# A minibinder against an Acidithiobacillaceae thioredoxin domain-containing protein

A tryptophan on a helix near the start of the chain marked this site on the target, a thioredoxin domain-containing protein from Acidithiobacillaceae. The site also took in a second helix, part of a strand with its adjoining loop, and a glutamate-rich tail ending in proline.

Target sequence: MVQKVSELGFWQRMSESRDWVILFFSSAGCASCKHWRRLLSEYERQRSDLVVWEVDAGIDMGLTREFEVYHLPALFLFRDGRYQRPIQVEARLPALDAWLKAREQWPAEELP

The binder was a 71-residue miniprotein with three helices.

Starting design: SPQEELAVRLSGELREAARQYRRARRAGVGVPEARRRAQEALAEIQRRLPLPLPRFVEIAIENAEQSLRNN

The two are predicted to dock like this:
């Protein structure tokens, strides 16, 4: 099951991670978010070095604004506590996996 | 603890300083002036940080400095 996170202690908790983290912004009224949640839950099970953190954008306005999220779902990649880049890929597990593997050694982008 | 609370607050100030740099650049402020303002803000924040620096603070400094170099 995908972990729920909020603004409280977010940056401290992120700094403690040594994994790939997919930060997933969603809401209850977002139909495509249900599909993404299932896909991300499955991907997390396949990779022991990756975890998924879910932010409810309808409740947590602080993180949502900080990441400048205007459309849902929104996905961002972190590694070893450091922001990498937004994830922009088809909602299919092979596409996500190929996308990530192709970019594992790319330089990090600036935080939004 | 008071030191932890301070580190959390100052970490947020580091992120805000980097955001203000990016906003100034998007608003048309030239690189030398925008960078000067941001560097002054970062220096002031860093003087107040408790030592040793927690990792989340080190990362916040790293990110802020990257923003100033990339824009």
């Amino acid at each position: 099951m995908v972990q729920k996170v909020s603004e409280l202690g977010f940056w401290q908790r992120m700094s403690e991670s040594r994994d790939w983290v997919i930060l997933f912004f969603s809401s209850a009224g977002c139909a495509s978010c249900k599909h993404w949640r299932r896909l991300l839950s499955e991907y997390e099970r396949q990779r022991s070095d990756l975890v998924v953190w879910e932010v409810d954008a309808g409740i947590d306005m602080g993180l949502t604004r900080e990441f400048e999220v205007y459309h849902l779902p929104a996905l961002f990649l972190f590694r070893d506590g450091r922001y990498q880049r937004p994830i922009q890929v088809e909602a299919r597990l092979p596409a996500l996996d190929a996308w990530l593997k192709a970019r594992e050694q790319w330089p990090a982008e600036e935080l939004p | 603890s008071p030191q932890e609370e301070l580190a959390v607050r100052l970490s947020g100030e580091l992120r805000e300083a980097a955001r203000q740099y990016r906003r100034a650049r998007r608003a048309g402020v030239g690189v030398p002036e925008a960078r000067r303002r941001a560097q002054e803000a970062l220096a002031e924040i860093q003087r107040r940080l408790p030592l040793p620096l927690p990792r989340f603070v080190e990362i916040a400094i790293e990110n802020a400095e990257q923003s100033l170099r990339n824009n």

Nothing was measured at the bench: the structures were predicted, and each effect was judged from the computed interface. Each mutant was built on the best design so far, called the template, and compared with it. All swaps were in the binder.

## Helix 1 and its partner, helix 3

R26E made the modelled interaction much weaker. Binder R26, on helix 1, had held no lasting contact, yet the mutant could not be placed reliably on the target. Target E68 lay nearby, so reversing the charge may have set two carboxylates against each other.

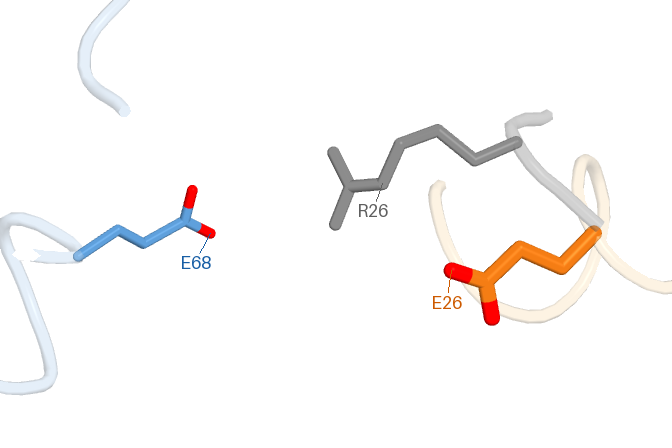
R26E laid onto the template's pose near target E68, with the old side chain gray, the new one orange and the target blue. In every panel, a dashed line is a polar contact in that particular model; the text follows the consensus of the predictions, so the two can differ.

With E5R, the modelled interaction also became far weaker. Binder E5 sat early in helix 1 without a regular partner on the target, so the contacts did not explain why an arginine there left the pose uncertain.

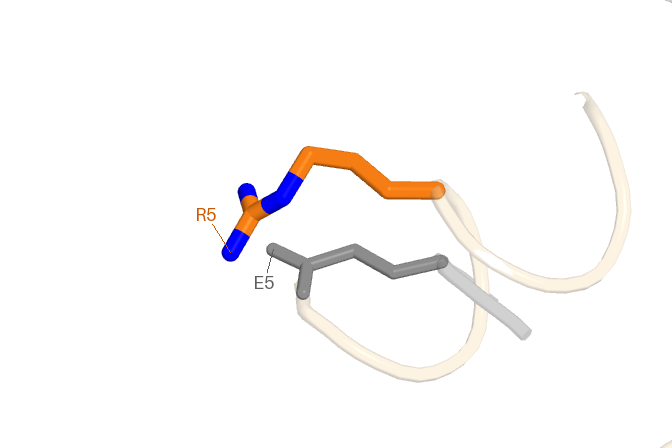
E5R, with no target residue near enough to draw.

R22I+S67Y weakened the modelled interaction sharply. Binder R22, on helix 1, had hydrogen-bonded to the backbone of target P112, while S67 on helix 3 only grazed target E110. An isoleucine side chain cannot donate that bond, and tyrosine may have crowded the tail. Either swap could have cost the binder its defined pose.

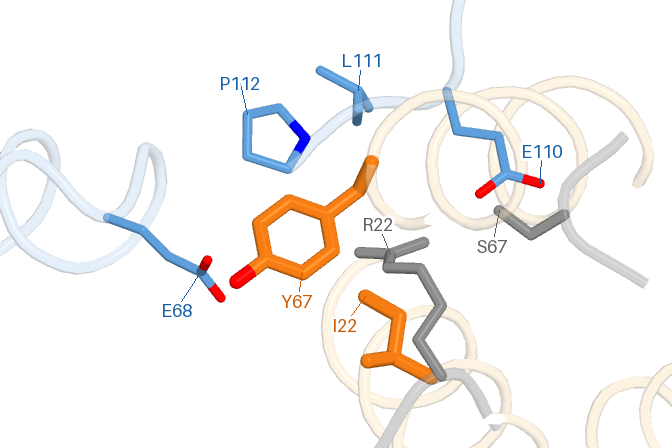
R22I+S67Y laid onto the template's pose, with target E68, E110, L111 and P112.

R19L left the modelled interaction much weaker. In the middle of helix 1, binder R19 had formed a salt bridge with target E66. Leucine offered that acidic surface a shorter, uncharged side chain, a likely reason that no convincing complex emerged.

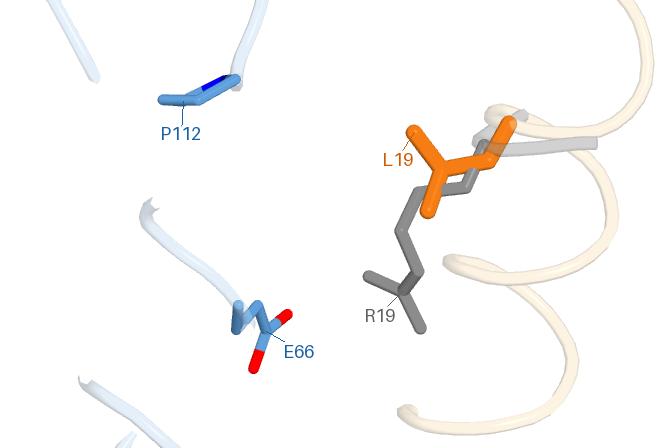
R19L laid onto the template's pose, with target E66 and P112.

For R26Q+I59Y, the modelled interaction was far weaker, and the starting design remained the template. Binder I59, on helix 3, had rested against target S15, G81 and R82, where a tyrosine ring may have been too bulky. The pose became unreliable, but the loss of charge at binder position 26 could also have been responsible.

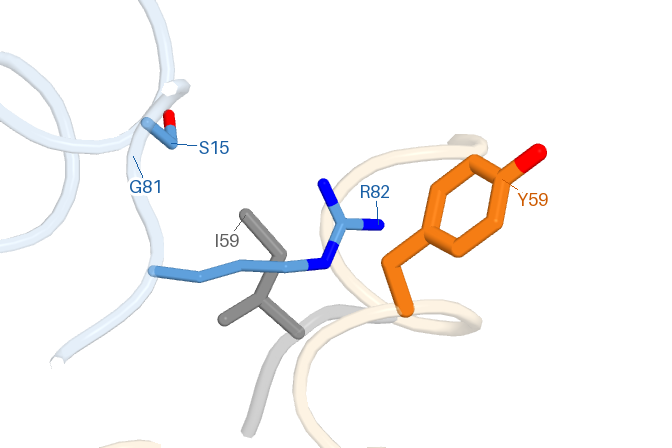
I59Y laid onto the template's pose, with target S15, G81 and R82.

## In and around the contact face

R23N+I61V made the modelled interaction stronger, and this mutant became the template. Neither position, on helices 1 and 3 respectively, touched the target consistently before or after, but other contacts shifted. Binder R19 gained a hydrogen bond to the backbone of target P112, binder R22 settled against that proline, and binder R26 formed a salt bridge with target E68. Binder N63 lost its contact with target L111.

Removing an arginine from a densely positive stretch may have let its neighbours sit better, though the effects of the two swaps could not be separated.

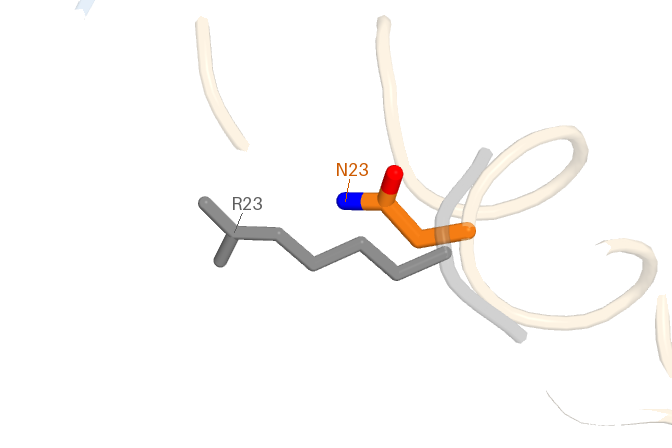
R23N, with no target residue within drawing range.

On the new template, R22I+S67K gave a much weaker modelled interaction. Binder R22 had lain against target P112 and hydrogen-bonded to the backbone of target L111 and P112, while binder S67 had hydrogen-bonded to target E110. Both swaps altered the hold on the tail, and any attraction between lysine and glutamate was apparently too little to preserve a clear pose.

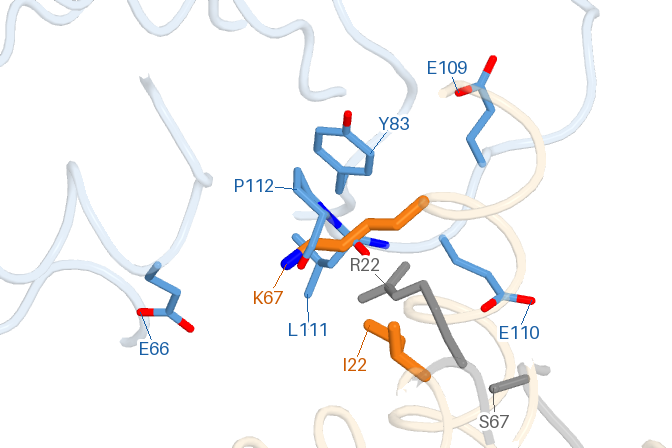
R22I+S67K laid onto the template's pose, with target E66, Y83, E109, E110, L111 and P112.

After R19N+F56Y, the modelled interaction was far weaker. Binder R19 had linked target E66 and the backbone of target P112, a span probably beyond asparagine. Binder F56, on helix 3, had leaned on target W11 and Q12, and tyrosine retained its ring. That made R19N the likelier cause, although the mutant gave no dependable structure to inspect.

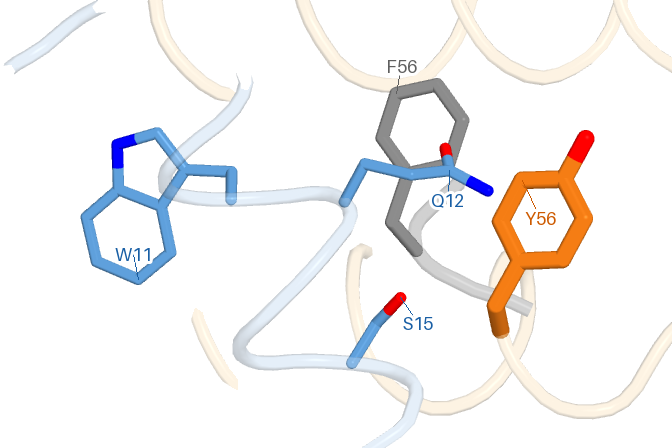
F56Y, with target W11, Q12 and S15.

A43E+S67T greatly weakened the modelled interaction and left the binder's placement in doubt. Binder A43, on helix 2, had made no persistent target contact, so a glutamate there might have disturbed the binder's own fold. Threonine kept a hydroxyl where binder S67 had bonded to target E110, but its branched side chain suits helices poorly. The contacts did not settle which mattered.

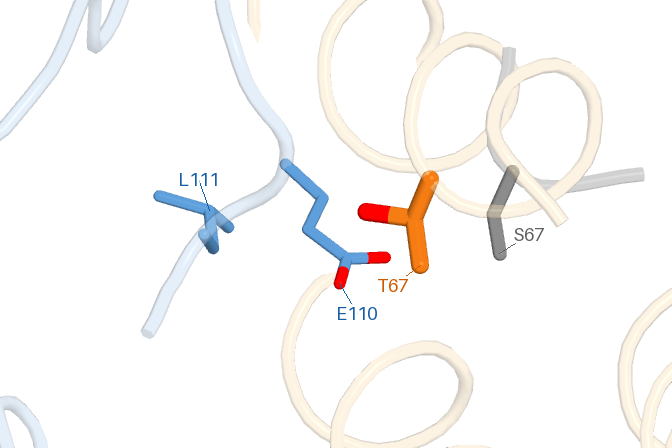
S67T, with target E110 and L111.

## The target's tail

R22V alone made the modelled interaction much weaker. Valine has neither the reach nor the side-chain donors with which binder R22 had bonded to the backbone of target L111 and P112. No credible pose remained, suggesting that loss of this arginine could also have accounted for the R22I mutants.

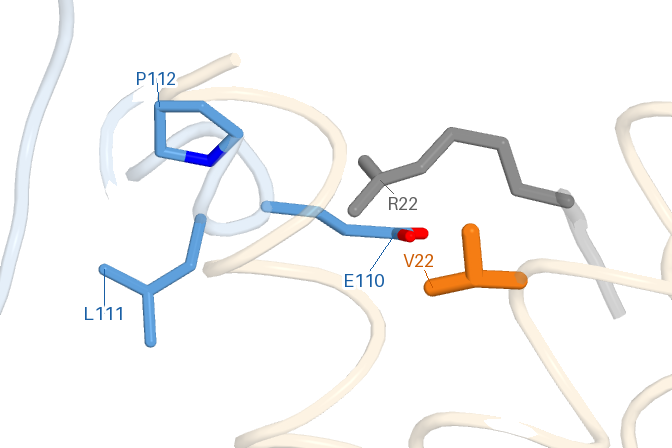
R22V laid onto the template's pose, with target E110, L111 and P112.

With R22K, the modelled interaction was again far weaker. Lysine kept the positive charge, yet the binder had no well-defined position. The tail therefore seemed to need arginine's flat guanidinium group, which can donate hydrogen bonds in several directions and lie against a proline ring.

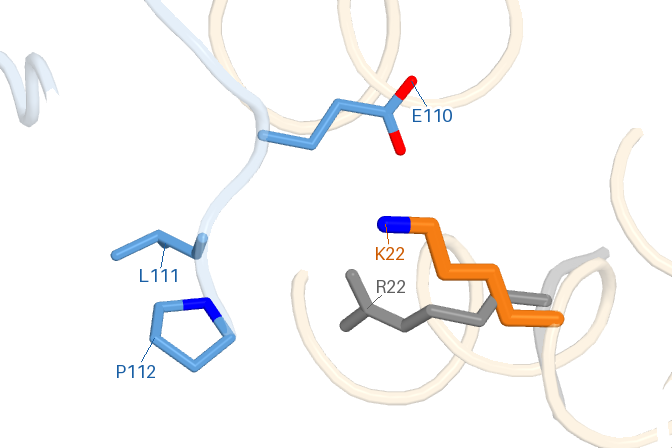
R22K laid onto the template's pose, with target E110, L111 and P112.

## The start of helix 3 and the neighbouring helix 2

R55N produced a much weaker modelled interaction. Binder R55 had hydrogen-bonded to the backbone of target S15 and D80, formed a salt bridge with that aspartate, and pressed against target S15 and R18. Asparagine removed a positive charge close to target R18 and R82, but was probably too short to maintain the network, and the pose became uncertain.

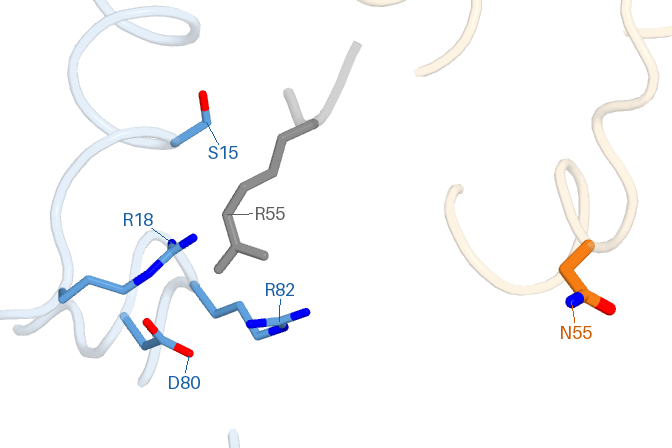
R55N laid onto the template's pose, with target S15, R18, D80 and R82.

F56T likewise weakened the modelled interaction by a wide margin. The ring of binder F56 had covered target W11 and Q12. Small, polar threonine presumably could not replace that surface, and the mutant found no reliable fit.

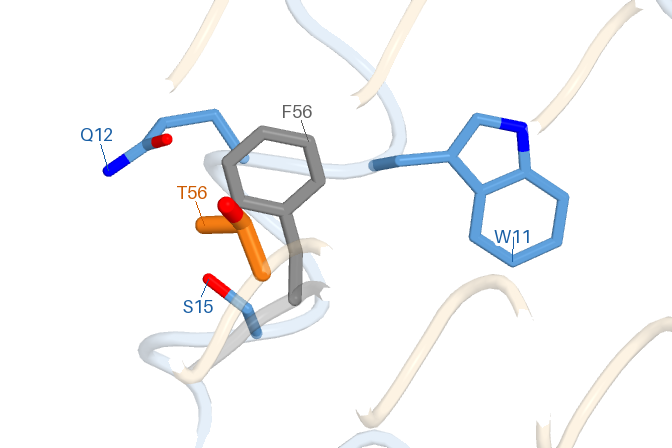
F56T, with target W11, Q12 and S15.

I45L strengthened the modelled interaction and was carried into the template. Neither side chain at this helix 2 position kept contact with the target. Binder R19 gave up its salt bridge with target E66 and its bond to target P112, and instead lay against target E66 and the like-charged R65. Binder R55 lost its salt bridge with target D80.

These changes did not readily explain the gain. Leucine favors helices more than isoleucine does, so it may have improved the binder's internal packing.

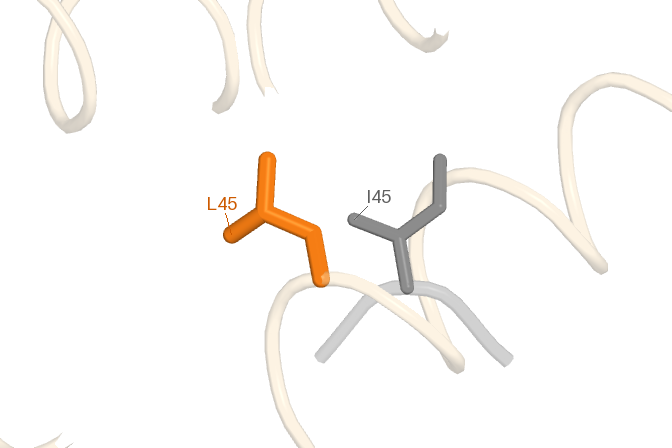
I45L, with no target residue close enough to show.

## The outer turns of helices 1 and 3

F56Y+Q66R left the modelled interaction about the same, and the template was kept. Binder Y56 rested on target Q12 as phenylalanine had, adding to the suspicion that R19N had caused the drop in R19N+F56Y. Late in helix 3, binder R66 stayed against target E110 but lacked glutamine's hydrogen bond to the backbone of target A108. Binder S67 gained packing with target E110, while binder R22 lost its packing with target P112.

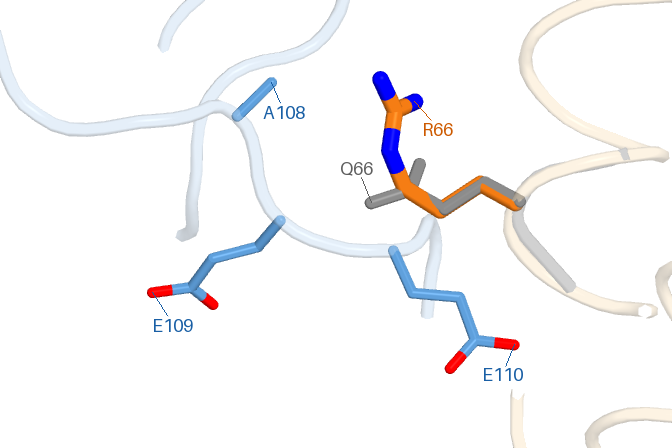
Q66R, with target A108, E109 and E110.

The modelled interaction held steady with A27S+Q66R, which was not carried forward. Position 27 on helix 1 had no regular target contact in either form. Binder R66 again lost the bond to target A108 while staying on target E110. A restored salt bridge from binder R55 to target D80, and packing of binder S67 against target E110, may have compensated.

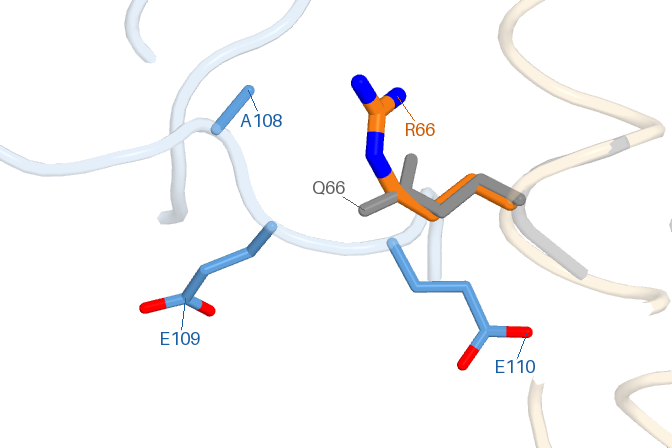
Q66R in the A27S+Q66R mutant, with target A108, E109 and E110.

R15N+N70K made no appreciable difference to the modelled interaction, so the template stood. On helix 1, binder R15 had lain against target W11 and paired with target E66, whereas asparagine only brushed them. In the binder's end loop, K70 replaced a hydrogen bond to target E110 with packing and a salt bridge. Binder R55 also regained its bridge to target D80. Gains and losses may have cancelled, or neither swap may have mattered much.

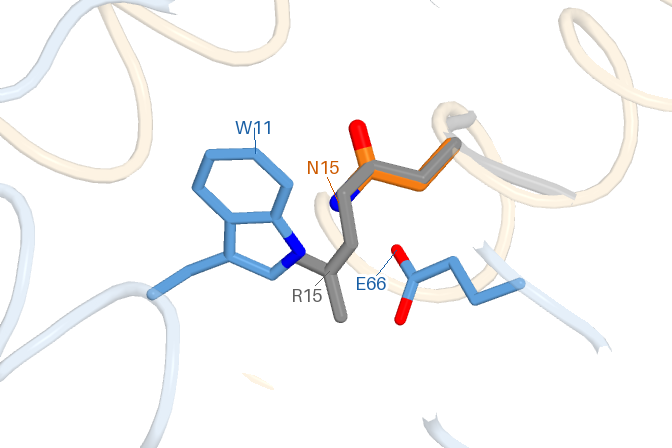
R15N, with target W11 and E66.

With V8T, the modelled interaction was essentially unchanged, and the swap was not kept. Binder V8, early in helix 1, had only skimmed target Q12, while the similarly shaped threonine hydrogen-bonded to it. Such a bond at the rim may add little because water can serve equally well.

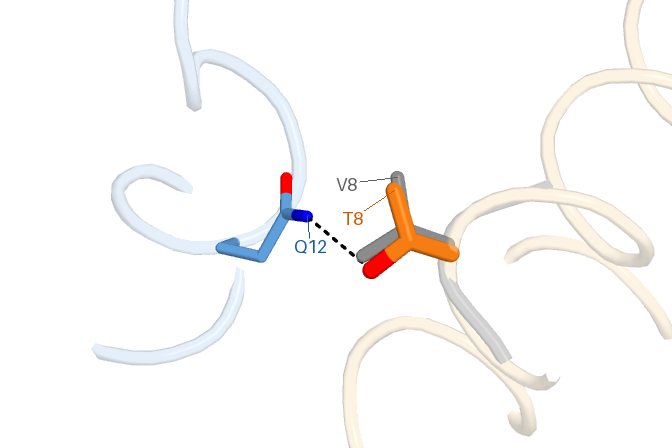
V8T, with target Q12.

## The whole interface

The best design of the series carried R23N+I45L+I61V. Its modelled interaction was far stronger than the starting design's, and its interface was predicted with confidence.

Final design: SPQEELAVRLSGELREAARQYRNARRAGVGVPEARRRAQEALAELQRRLPLPLPRFVEIAVENAEQSLRNN

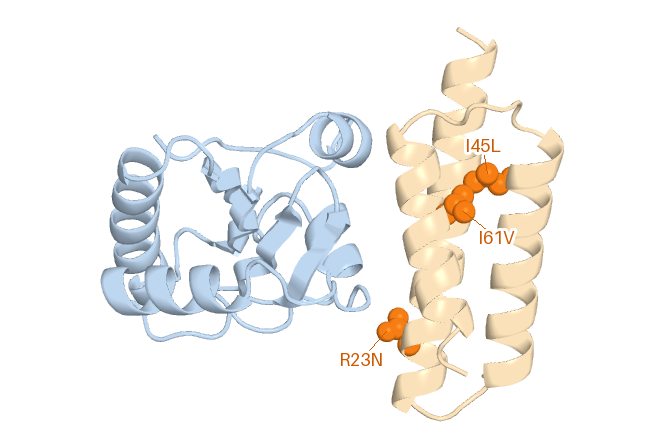
The final complex, with the target pale blue, the binder pale orange and the side chains that differ from the start as orange spheres.

The predictions favored an arginine-rich helix 1 facing the target's acidic patch and tail. Binder R22 held the backbone of target L111 and P112, and even lysine could not replace it. Binder position 19 appeared to need a long, positive side chain. In the final model, binder R19 and R26 formed salt bridges with target E68, binder N23 hydrogen-bonded to it, and binder R25 paired with target E110.

On helix 3, the predictions favored arginine at 55 for the backbone of target S15 and D80, and an aromatic ring at 56 against target Q12. Binder I59 fitted against target S15, G81 and R82, binder E62 paired with target R82, and binder S67 bonded to target E110, though none of these was tested alone. Binder positions 8, 15, 27, 66 and 70 tolerated the swaps tried, mostly in pairs.

The predictions disfavored shortening binder R19, R22 or R55, removing the ring at 56, and reversing the charge at 5 or 26. On the less certain evidence of paired swaps, they also disfavored larger side chains at 59 and 67. The predicted gains came from keeping the contact residues and changing the positions beside and behind them.